The target is a cell wall hydrolase SleB domain-containing protein from Eubacteriales; the sequence used may be one domain of it.

Target sequence: MLIIIKEELIMGYGDPLNSTNDLKDRSQTDLIARMLYSEARGESDQGRRGCGYVVRNRMAKNSSEFGGNSYSGVILKKYSFEGMTTESALKPDINSTAWKECLELAQKFFLNPDSIVNPIGTCLWFVTNSLYKNKIKKSGSTESYTFNGRDYVKVTEKKVIGGHTFFKVQGY

Starting binder, a 63-residue minibinder: DEERFSRALRRAIRRVRASGDYSSMGPDFLPAVAFALRDDGVDDDDLDDLFDDELDAILEEER

Modelled complex:
């Protein structure tokens, strides 16, 4: 049986793509890089590490809600990473410093994830700081987050890094 | 009961879309659906089956 990793053998990382359907053929390193670039290209190294560790924390849950226990499964899960549907993910500026940094970090995530100190504990989501503020309700030191604009669930873990709030809620 | 789960999933999706949170491509969508299903009594094992097998099909129908 041919080991079907042909796409990984033929790729230029960040090669321009015409549609999100083309992402399914990219290597896992390429997908990690595109996710980091599209979601965090303007963030610090720590902020990018946080976004990568949301993926790893989701892999550890190994649920179908999050796309299973692989980078590609998690990153390509519909509705999970808004950046993956944007031009930034499909056609990153591969000559930019931000892309090169995201690619280098992606290679570490794929080949040697233990070399990356996890800055977000077990958090499973990230959103912008402004979105987070608009979707929480406070009671003393307790924050509760709404996914649907109506029902609130207790936030059990939170970390702010740069422009992102990383968090986890009760029940996960 | 597949029929019960399909009805619960469709109802959950409609409730989430009706809430005014329109980021159907955003990170809130799937957890919103998951919590709506939990409110309807769907346990975690059944949630996993629903998210694996039926979600994309129902979303295409409901477009």
């Amino acid at each position: 049986m041919l080991i079907i990793i042909k796409e990984e053998l033929i790729m230029g990382y960040g090669d321009p793509l015409n549609s999100t359907n083309d992402l399914k053929d990219r290597s896992q390193t390429d997908l990690i890089a595109r996710m980091l670039y599209s979601e965090a290209r303007g963030e610090s190294d720590q902020g990018r590490r946080g976004c990568g560790y949301v993926v790893r924390n989701r892999m550890a849950k190994n649920s179908s809600e999050f796309g299973g226990n692989s980078y590609s499964g998690v990153i390509l899960k519909k509705y999970s990473f808004e950046g993956m549907t944007t031009e930034s993910a499909l056609k990153p500026d591969i000559n930019s410093t931000a892309w090169k940094e995201c690619l280098e970090l992606a290679q570490k995530f794929f080949l040697n994830p233990d070399s990356i100190v996890n800055p977000i504990g077990t958090c499973l989501w990230f959103v912008t700081n402004s979105l987070y503020k608009n979707k929480i309700k406070k009671s003393g030191s307790t924050e509760s987050y709404t996914f649907n604009g109506r029902d609130y669930v207790k936030v059990t873990e939170k970390k702010v890094i740069g422009g992102h709030t990383f968090f986890k809620v009760q029940g996960y | 009961d597949e029929e019960r789960f399909s009805r619960a999933l469709r109802r959950a999706i409609r409730r989430v879309r009706a809430s005014g949170d329109y980021s159907s491509m955003g990170p809130d969508f799937l957890p919103a659906v998951a919590f709506a299903l939990r409110d309807d009594g769907v346990d975690d094992d059944d949630l996993d089956d629903l998210f694996d097998d039926e979600l994309d099909a129902i979303l295409e129908e409901e477009r």

Every structure and every outcome described here was computed, not measured: the verdicts on binding reflect how good each interface was predicted to be, and no experiment stands behind them.

## Step 1: Ala32 and Ala34

The replacements were Ala32 to Gly and Ala34 to Leu, both on the binder's second helix. Ala32 lay against the target's Phe147 and Asn148, two loop residues. Ala34 had only marginal contact with the target's Glu65 and Tyr172.

By the score, the variant was neither superior nor inferior to the starting design, which therefore stayed in place. Gly32 made a hydrogen bond to Asn148 through its backbone, and Leu34 now lay against Glu65. A nonpolar leucine has little to offer a charged glutamate, which may be why the added contact brought no predicted gain.

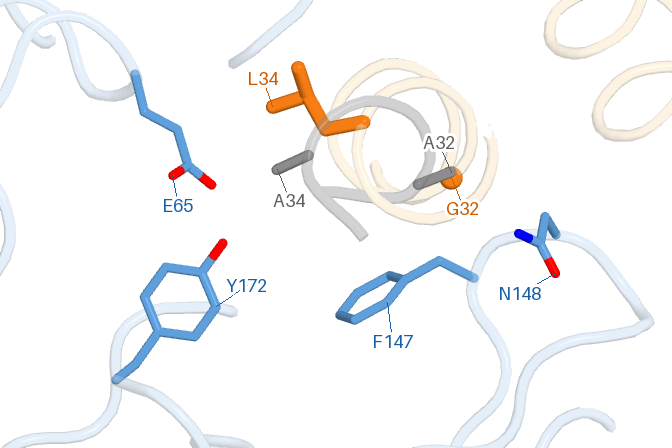
Ala32 to Gly and Ala34 to Leu, with the old side chains in gray, the new ones in orange, and target residues Glu65, Phe147, Asn148 and Tyr172 in blue. These views use one predicted model apiece and draw its polar contacts as dashes; the description keeps to bonds found in a majority of the models.

## Step 2: Asp21, Leu30 and Phe35

Three replacements were made in the starting design: Asp21 to Glu, Leu30 to Met and Phe35 to Leu. Asp21, in the loop before helix 2, had no steady contact with the target. Leu30 lay against the target's Lys77 and Tyr79, while Phe35 reached a largely nonpolar group: Phe147, Val153, Val169 and Tyr172.

The combination was predicted to impair binding severely, and the starting design remained the best so far. The model could not place this variant on the target with confidence, so no new contacts can be read from it. Nor can the blame be divided among the three replacements.

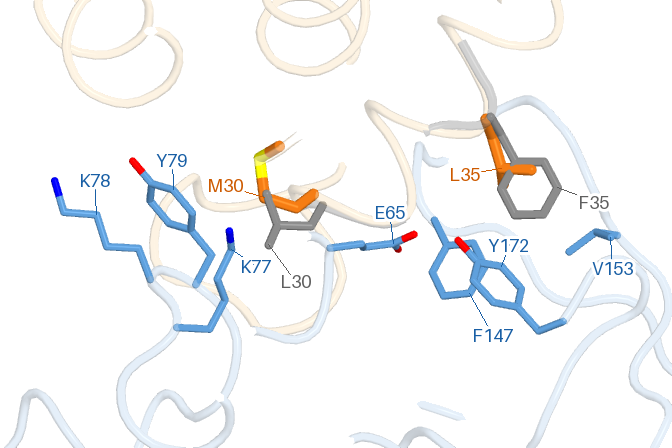
Leu30 to Met and Phe35 to Leu, laid onto the earlier design's pose, near target residues Lys77, Tyr79, Phe147, Val153 and Tyr172.

## Step 3: Phe35, Ala36 and Asp39

Here Phe35 became Ala, Ala36 became Glu and Asp39 became Arg, again in the starting design. Phe35 had the nonpolar contacts described in step 2. Ala36 had no steady target contact, and Asp39 sat near the target's Asp151, which carries the same negative charge.

This variant was far superior by the score and became the best design so far, so all three replacements were carried forward. Ala35 kept only a contact with Asn148. Glu36 formed a hydrogen bond with Asn148 and a salt bridge with Arg150, and Arg39 formed a salt bridge with Asp151. The likely reason is better-matched charge beside Arg150 and Asp151, although the three replacements were not tested apart.

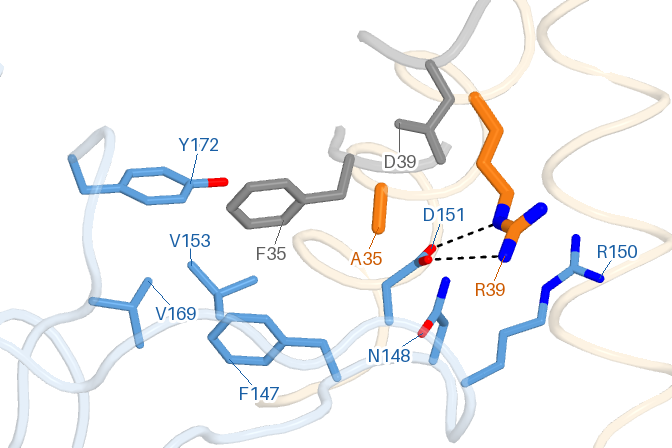
Phe35 to Ala and Asp39 to Arg, with target residues Phe147, Asn148, Arg150, Asp151 and Tyr172.

## Step 4: Ser24, Asp28 and Asp52

The next replacements were Ser24 to Glu, Asp28 to Gln and Asp52 to Ala. Ser24, a loop residue, had no steady contact. Asp28, at the start of helix 2, made a salt bridge with the target's Lys135 and a hydrogen bond to Tyr145, and also lay against Tyr145 and Phe147. Asp52, on helix 3, only grazed Ser64.

Predicted binding was essentially unchanged, and the step 3 design was kept. Gln28 lost the salt bridge but held its hydrogen bond to Tyr145 and its contact with Phe147. Glutamine is polar but uncharged, which fits that pattern. Glu24 and Ala52 had only slight contacts, with Tyr79 and Ser64 respectively.

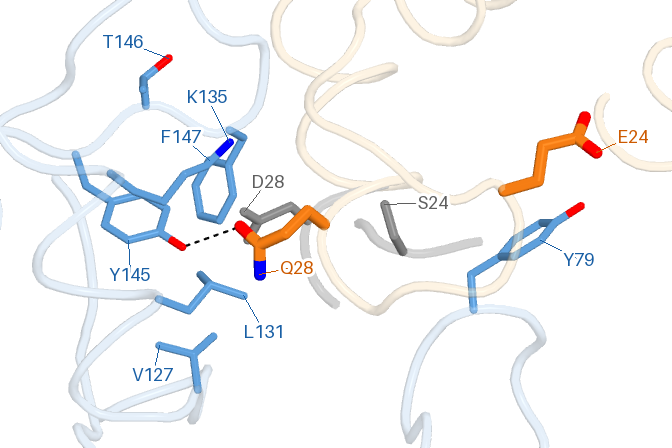
Asp28 to Gln and Ser24 to Glu, with target residues Tyr79, Lys135, Tyr145 and Phe147.

## Step 5: Phe29 and Leu30

Two neighbors on helix 2 changed: Phe29 to Leu and Leu30 to Ile. Phe29 lay against the target's Tyr79, and Leu30 touched both Lys77 and Tyr79.

The pair was inferior by the score, and the step 3 design stayed the best so far. Leu29 still met Tyr79, and Ile30 kept its earlier partners while adding Glu65. The list of contacts therefore does not explain the decline. One possibility is that Tyr79, an aromatic residue, is better served by an aromatic partner than by leucine.

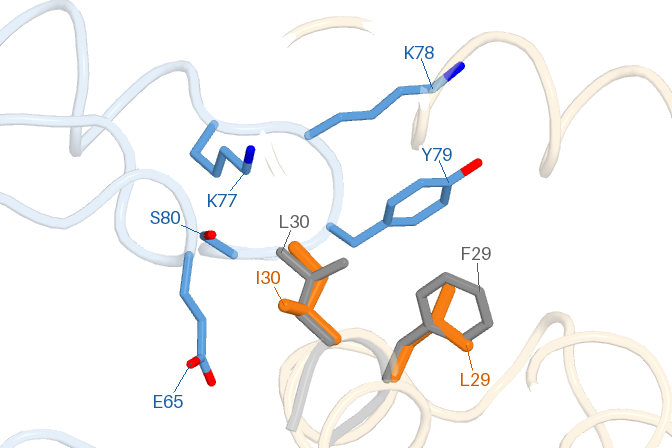
Leu30 to Ile and Phe29 to Leu, with target residues Glu65, Lys77 and Tyr79.

## Step 6: Phe29, Phe51 and Asp56

Phe29 to Leu was tried once more, now with Phe51 to Lys and Asp56 to Glu on helix 3. Phe29 lay against Tyr79. Phe51 contacted the target's Ser64 and Glu65, and its backbone made a hydrogen bond to Lys77. Asp56 came only marginally close to Lys78.

The variant was predicted to impair binding by a wide margin and was set aside. Its placement on the target was too uncertain to reveal new contacts. Since Phe29 to Leu had kept a readable pose in step 5, the extra damage may involve the helix 3 replacements, but their separate effects are unknown.

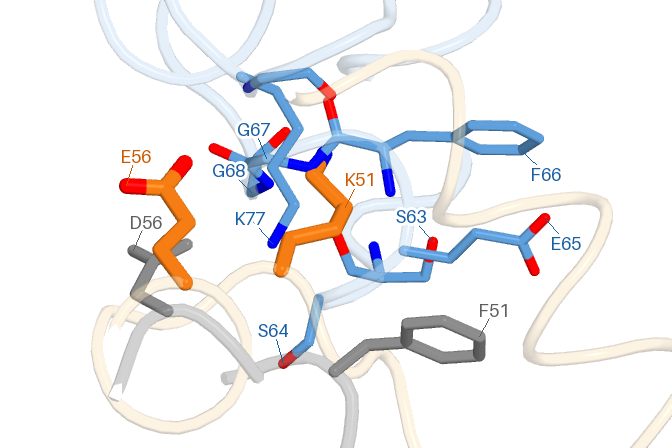
Phe51 to Lys and Asp56 to Glu, laid onto the earlier design's pose, near target residues Ser64, Glu65, Lys77 and Lys78.

## Step 7: Ser23 and Pro31

Ser23 to Asn and Pro31 to His were the replacements. Ser23, in the loop, had a slight contact with the target's Glu82. Pro31, on helix 2, lay against two aromatic residues of the target, Trp125 and Phe147.

By the score this variant was far inferior, leaving the step 3 design in front. The modelled pose was again unreliable, so the contacts of Asn23 and His31 remain unknown. The result alone does not show which replacement mattered more.

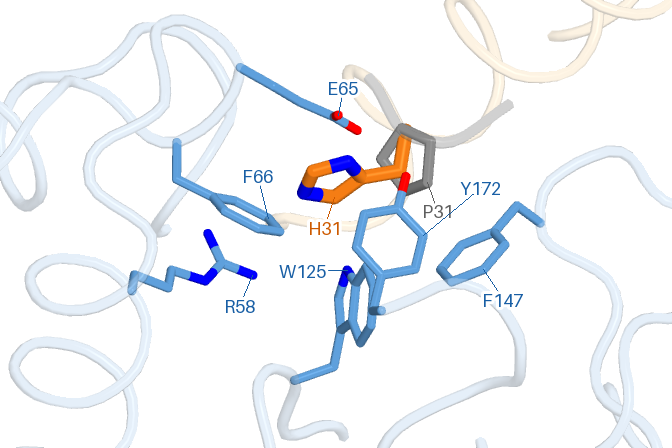
Pro31 to His, with target residues Glu65, Trp125, Phe147 and Tyr172.

## Step 8: Phe29 and Leu30

This step combined Phe29 to Met with Leu30 to Ile. As before, Phe29 faced Tyr79, and Leu30 faced Lys77 and Tyr79.

Binding was predicted to be impaired, and the best design so far did not change. Met29 still contacted Tyr79, but Ile30 now met Glu65 instead of its former partners. Methionine, like the leucine of step 5, lacks an aromatic ring, which may again have counted against it. Both tests also carried Leu30 to Ile, so the two positions cannot be separated.

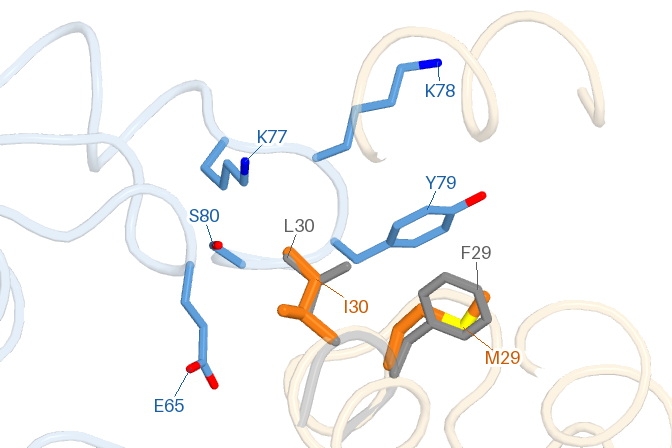
Leu30 to Ile and Phe29 to Met, with target residues Glu65, Lys77 and Tyr79.

## Step 9: Asp52 and Arg63

Asp52 to Ala returned, this time with Arg63 to Glu. Asp52 had its slight contact with Ser64, and Arg63, near the binder's C-terminal end, had no steady target contact.

The variant was superior by the score, and both replacements were carried forward in a new best design. Ala52 still only grazed Ser64, while Glu63 came near Lys78, though only marginally. Its negative charge is a plausible match for that lysine. Elsewhere, binder Arg17 gained a hydrogen bond to Tyr79. No variant tested either replacement alone.

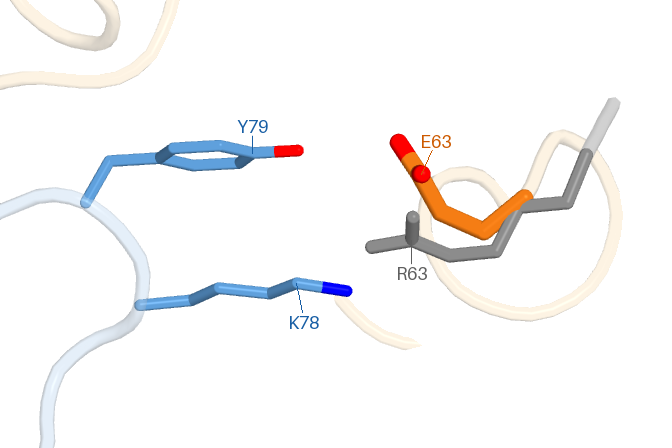
Arg63 to Glu, with target residues Lys78 and Tyr79.

## Step 10: Arg15, Phe29 and Leu59

The replacements were Arg15 to Ser, Phe29 to Trp and Leu59 to Asn. Arg15, on helix 1, sat near the target's Arg150, a residue of like charge. Phe29 and Leu59, on helices 2 and 3, both lay against Tyr79.

Together they were predicted to impair binding greatly, so the step 9 design was retained. No trustworthy pose emerged from which to read contacts. Tryptophan preserves aromatic character at position 29, but its own effect is hidden by the other two replacements.

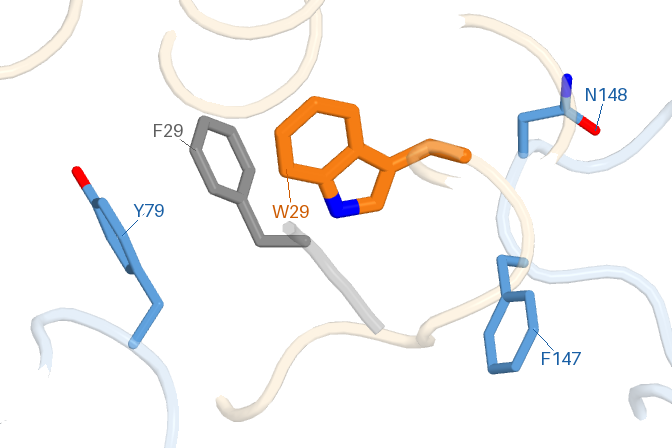
Phe29 to Trp, laid onto the earlier design's pose, near target residues Tyr79, Phe147 and Asn148.

## Step 11: Pro31

A single replacement, Pro31 to Leu, was made where the proline lay against the target's Trp125 and Phe147.

The result was far inferior by the score, and the step 9 design held its place. The model gave no dependable placement, so the contacts cannot show what failed. Leucine and the histidine of step 7 are both bulkier than proline; limited room at this position is one possible explanation.

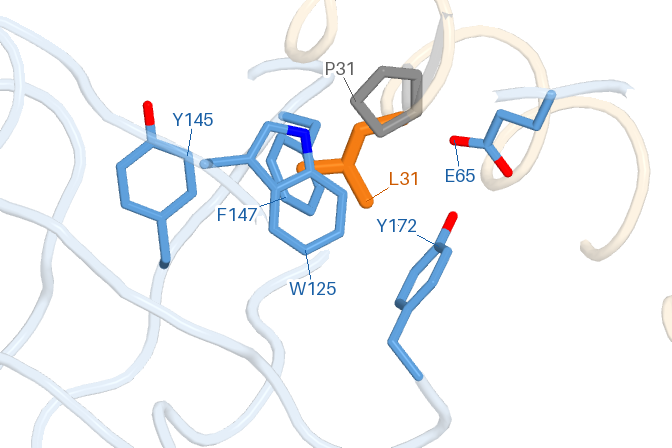
Pro31 to Leu, laid onto the earlier design's pose, near target residues Trp125, Tyr145 and Phe147.

## Step 12: Leu59

Leu59 to Arg was tested alone. The leucine, on helix 3, lay against the target's Tyr79.

Predicted binding suffered a large loss, and the replacement was not kept. Arg59 still contacted Tyr79, and Phe51 even gained a hydrogen bond from its backbone to Lys77, so contacts alone do not account for the result. The position may favor a nonpolar side chain, an idea also compatible with the asparagine combination in step 10.

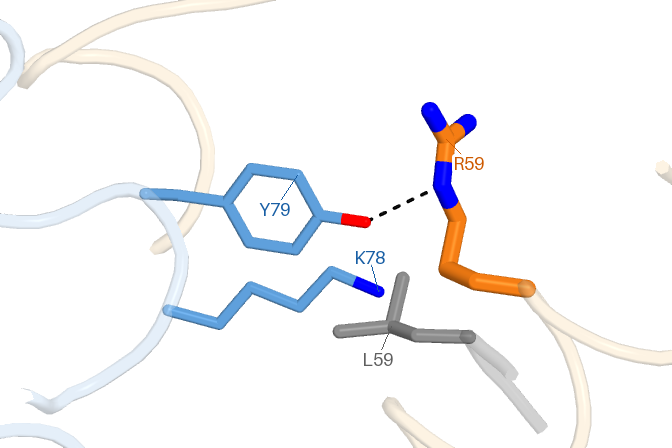
Leu59 to Arg, with target residues Lys78 and Tyr79.

## Step 13: Asp28 and Glu36

On helix 2, Asp28 became Glu and Glu36 became Arg. Asp28 made its salt bridge with Lys135 and hydrogen bond to Tyr145. Glu36 made a hydrogen bond to Asn148 and a salt bridge with Arg150, though it also sat near the like-charged Asp151.

This pair was far inferior by the score, and the step 9 design remained the reference. Glu28 preserved both polar interactions, whereas Arg36 lost those of Glu36 and had only slight contact with Asp151. Placing a positive charge where one had paired with Arg150 is a likely cost, but the replacements were not isolated.

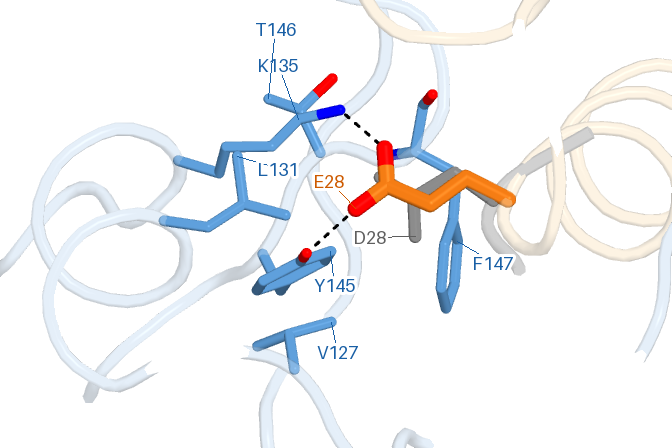
Asp28 to Glu, with target residues Lys135, Tyr145 and Phe147.

## Step 14: Ala34

Ala34 to Lys was made alone. The alanine had only marginal contact with the target's Glu65 and Tyr172.

The replacement was predicted to improve binding and was carried forward, giving a new best design so far. Lys34 formed a salt bridge with Glu65 and a hydrogen bond to Tyr172. Its positive charge suits Glu65 in a way that the uncharged leucine of step 1 could not, which probably contributed to the gain.

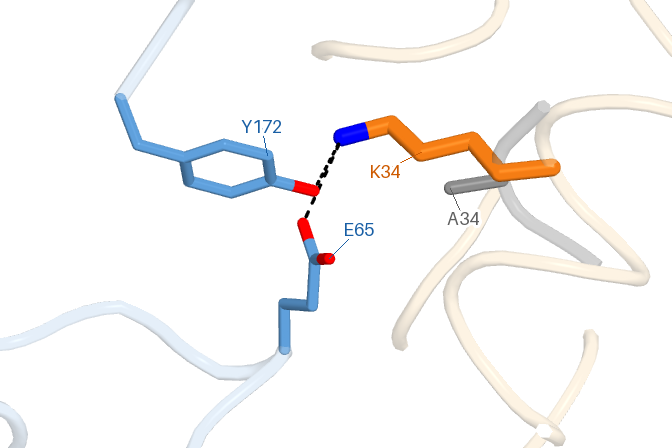
Ala34 to Lys, with target residues Glu65 and Tyr172.

## Step 15: Asp56

Asp56 to Ser was the only replacement. In the step 14 design, this helix 3 aspartate made a salt bridge with the target's Lys77.

The variant was far inferior by the score, so Asp56 was retained. Ser56 made a hydrogen bond to Lys77 but, being uncharged, could not replace the salt bridge. That loss of charge pairing is the likeliest reason the contacts offer, though the size of the decline is striking for one interaction.

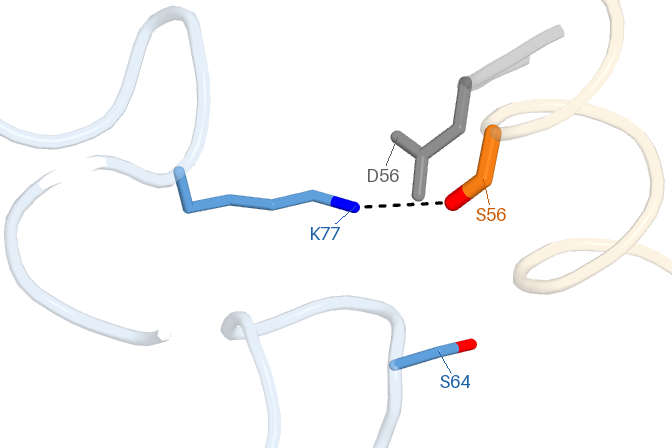
Asp56 to Ser, with target residues Ser64 and Lys77.

## Step 16: Arg39

Arg39 to Asp restored the starting residue at this position, in the step 14 design. Arg39 made a salt bridge with the target's Asp151 and lay against Arg150, despite their like charges.

Binding was predicted to be impaired, and Arg39 stayed. Asp39 formed a salt bridge with Arg150 but now sat near Asp151, another negative charge. The exchange gave up one favorable pairing for another, so charge alone explains the decline only partly.

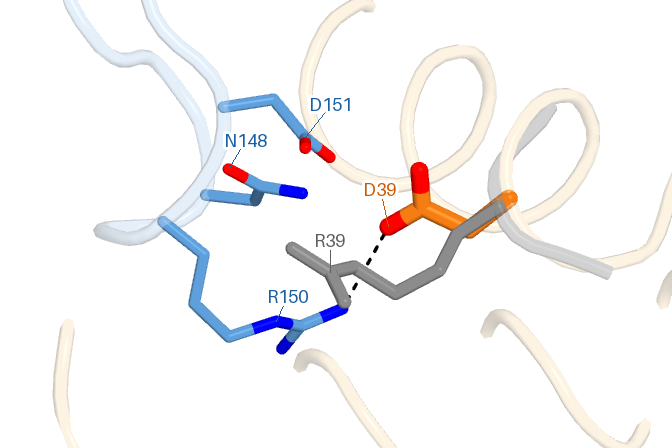
Arg39 to Asp, with target residues Asn148, Arg150 and Asp151.

## Step 17: Tyr22, Asp28 and Arg39

The replacements were Tyr22 to Ala, Asp28 to Ser and Arg39 to Ser. Tyr22, in the loop, made a hydrogen bond to the target's Glu82 and lay against it. Asp28 engaged Lys135 and Tyr145, and Arg39 engaged Asp151.

The trio was inferior by the score, and the step 14 design was kept. Ala22 had no steady contact, Ser28 retained only Phe147, and Ser39 made a hydrogen bond to Arg150. Smaller, uncharged side chains had given up several polar interactions, a reasonable explanation for the set as a whole but not for any one member.

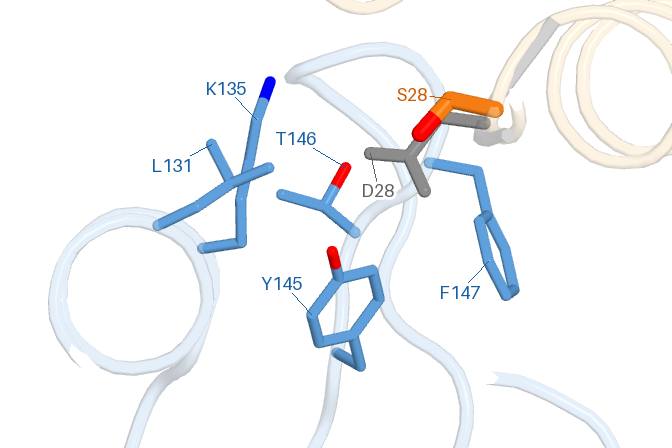
Asp28 to Ser, with target residues Lys135, Tyr145 and Phe147.

## The overall best design

The step 14 design finished as the overall best, far superior to the starting design by the score. It carries Ala34 to Lys, Phe35 to Ala, Ala36 to Glu, Asp39 to Arg, Asp52 to Ala and Arg63 to Glu.

Final binder sequence: DEERFSRALRRAIRRVRASGDYSSMGPDFLPAVKAELRRDGVDDDDLDDLFADELDAILEEEE

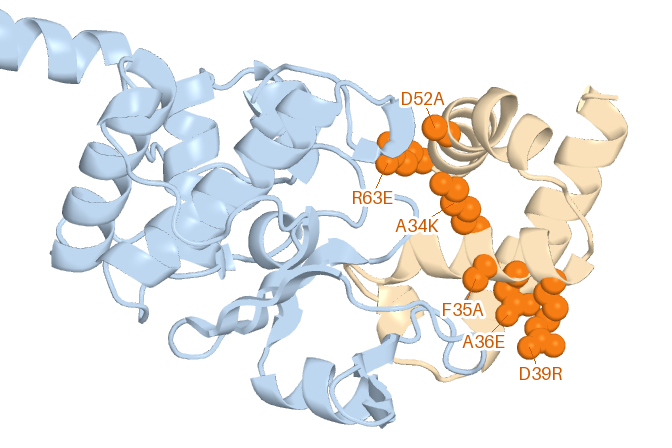
The whole final complex, with the target in pale blue, the binder in pale orange, and the side chains that differ from the start as orange spheres.

## What this target wants from a binder

The predictions favor a second helix that matches the target's charges. Lys34 is the clearest case: tested alone, a positive side chain facing Glu65 and Tyr172 was predicted to help. Glu36 beside Arg150 and Arg39 beside Asp151 arrived together with Ala35, in the step with the largest predicted gain. Returning position 39 to Asp was predicted to hurt, while the evidence for Glu36 comes only from combinations.

Around the target's Tyr79, the predictions favor keeping Phe29 and a nonpolar Leu59. Arginine at position 59 was strongly disfavored on its own; the case for Phe29 is less certain, because its replacements always came with others. Pro31, against Trp125 and Phe147, is best left alone: leucine by itself was strongly disfavored, and histidine fared badly in combination.

Near the target's lysines, acidic side chains look useful. Asp56 is the best supported, since serine alone brought a large predicted loss. Asp28 pairs with Lys135 and Tyr145, but glutamine was tolerated in one combination, so its charge may not be essential. Glu63 near Lys78 came with a predicted gain shared with Ala52.

What to avoid, then, is bulk in place of Pro31, a charged side chain in place of Leu59, and the loss of negative charge at Asp56. The predictions also caution against counting contacts alone, since several variants kept theirs and still scored worse.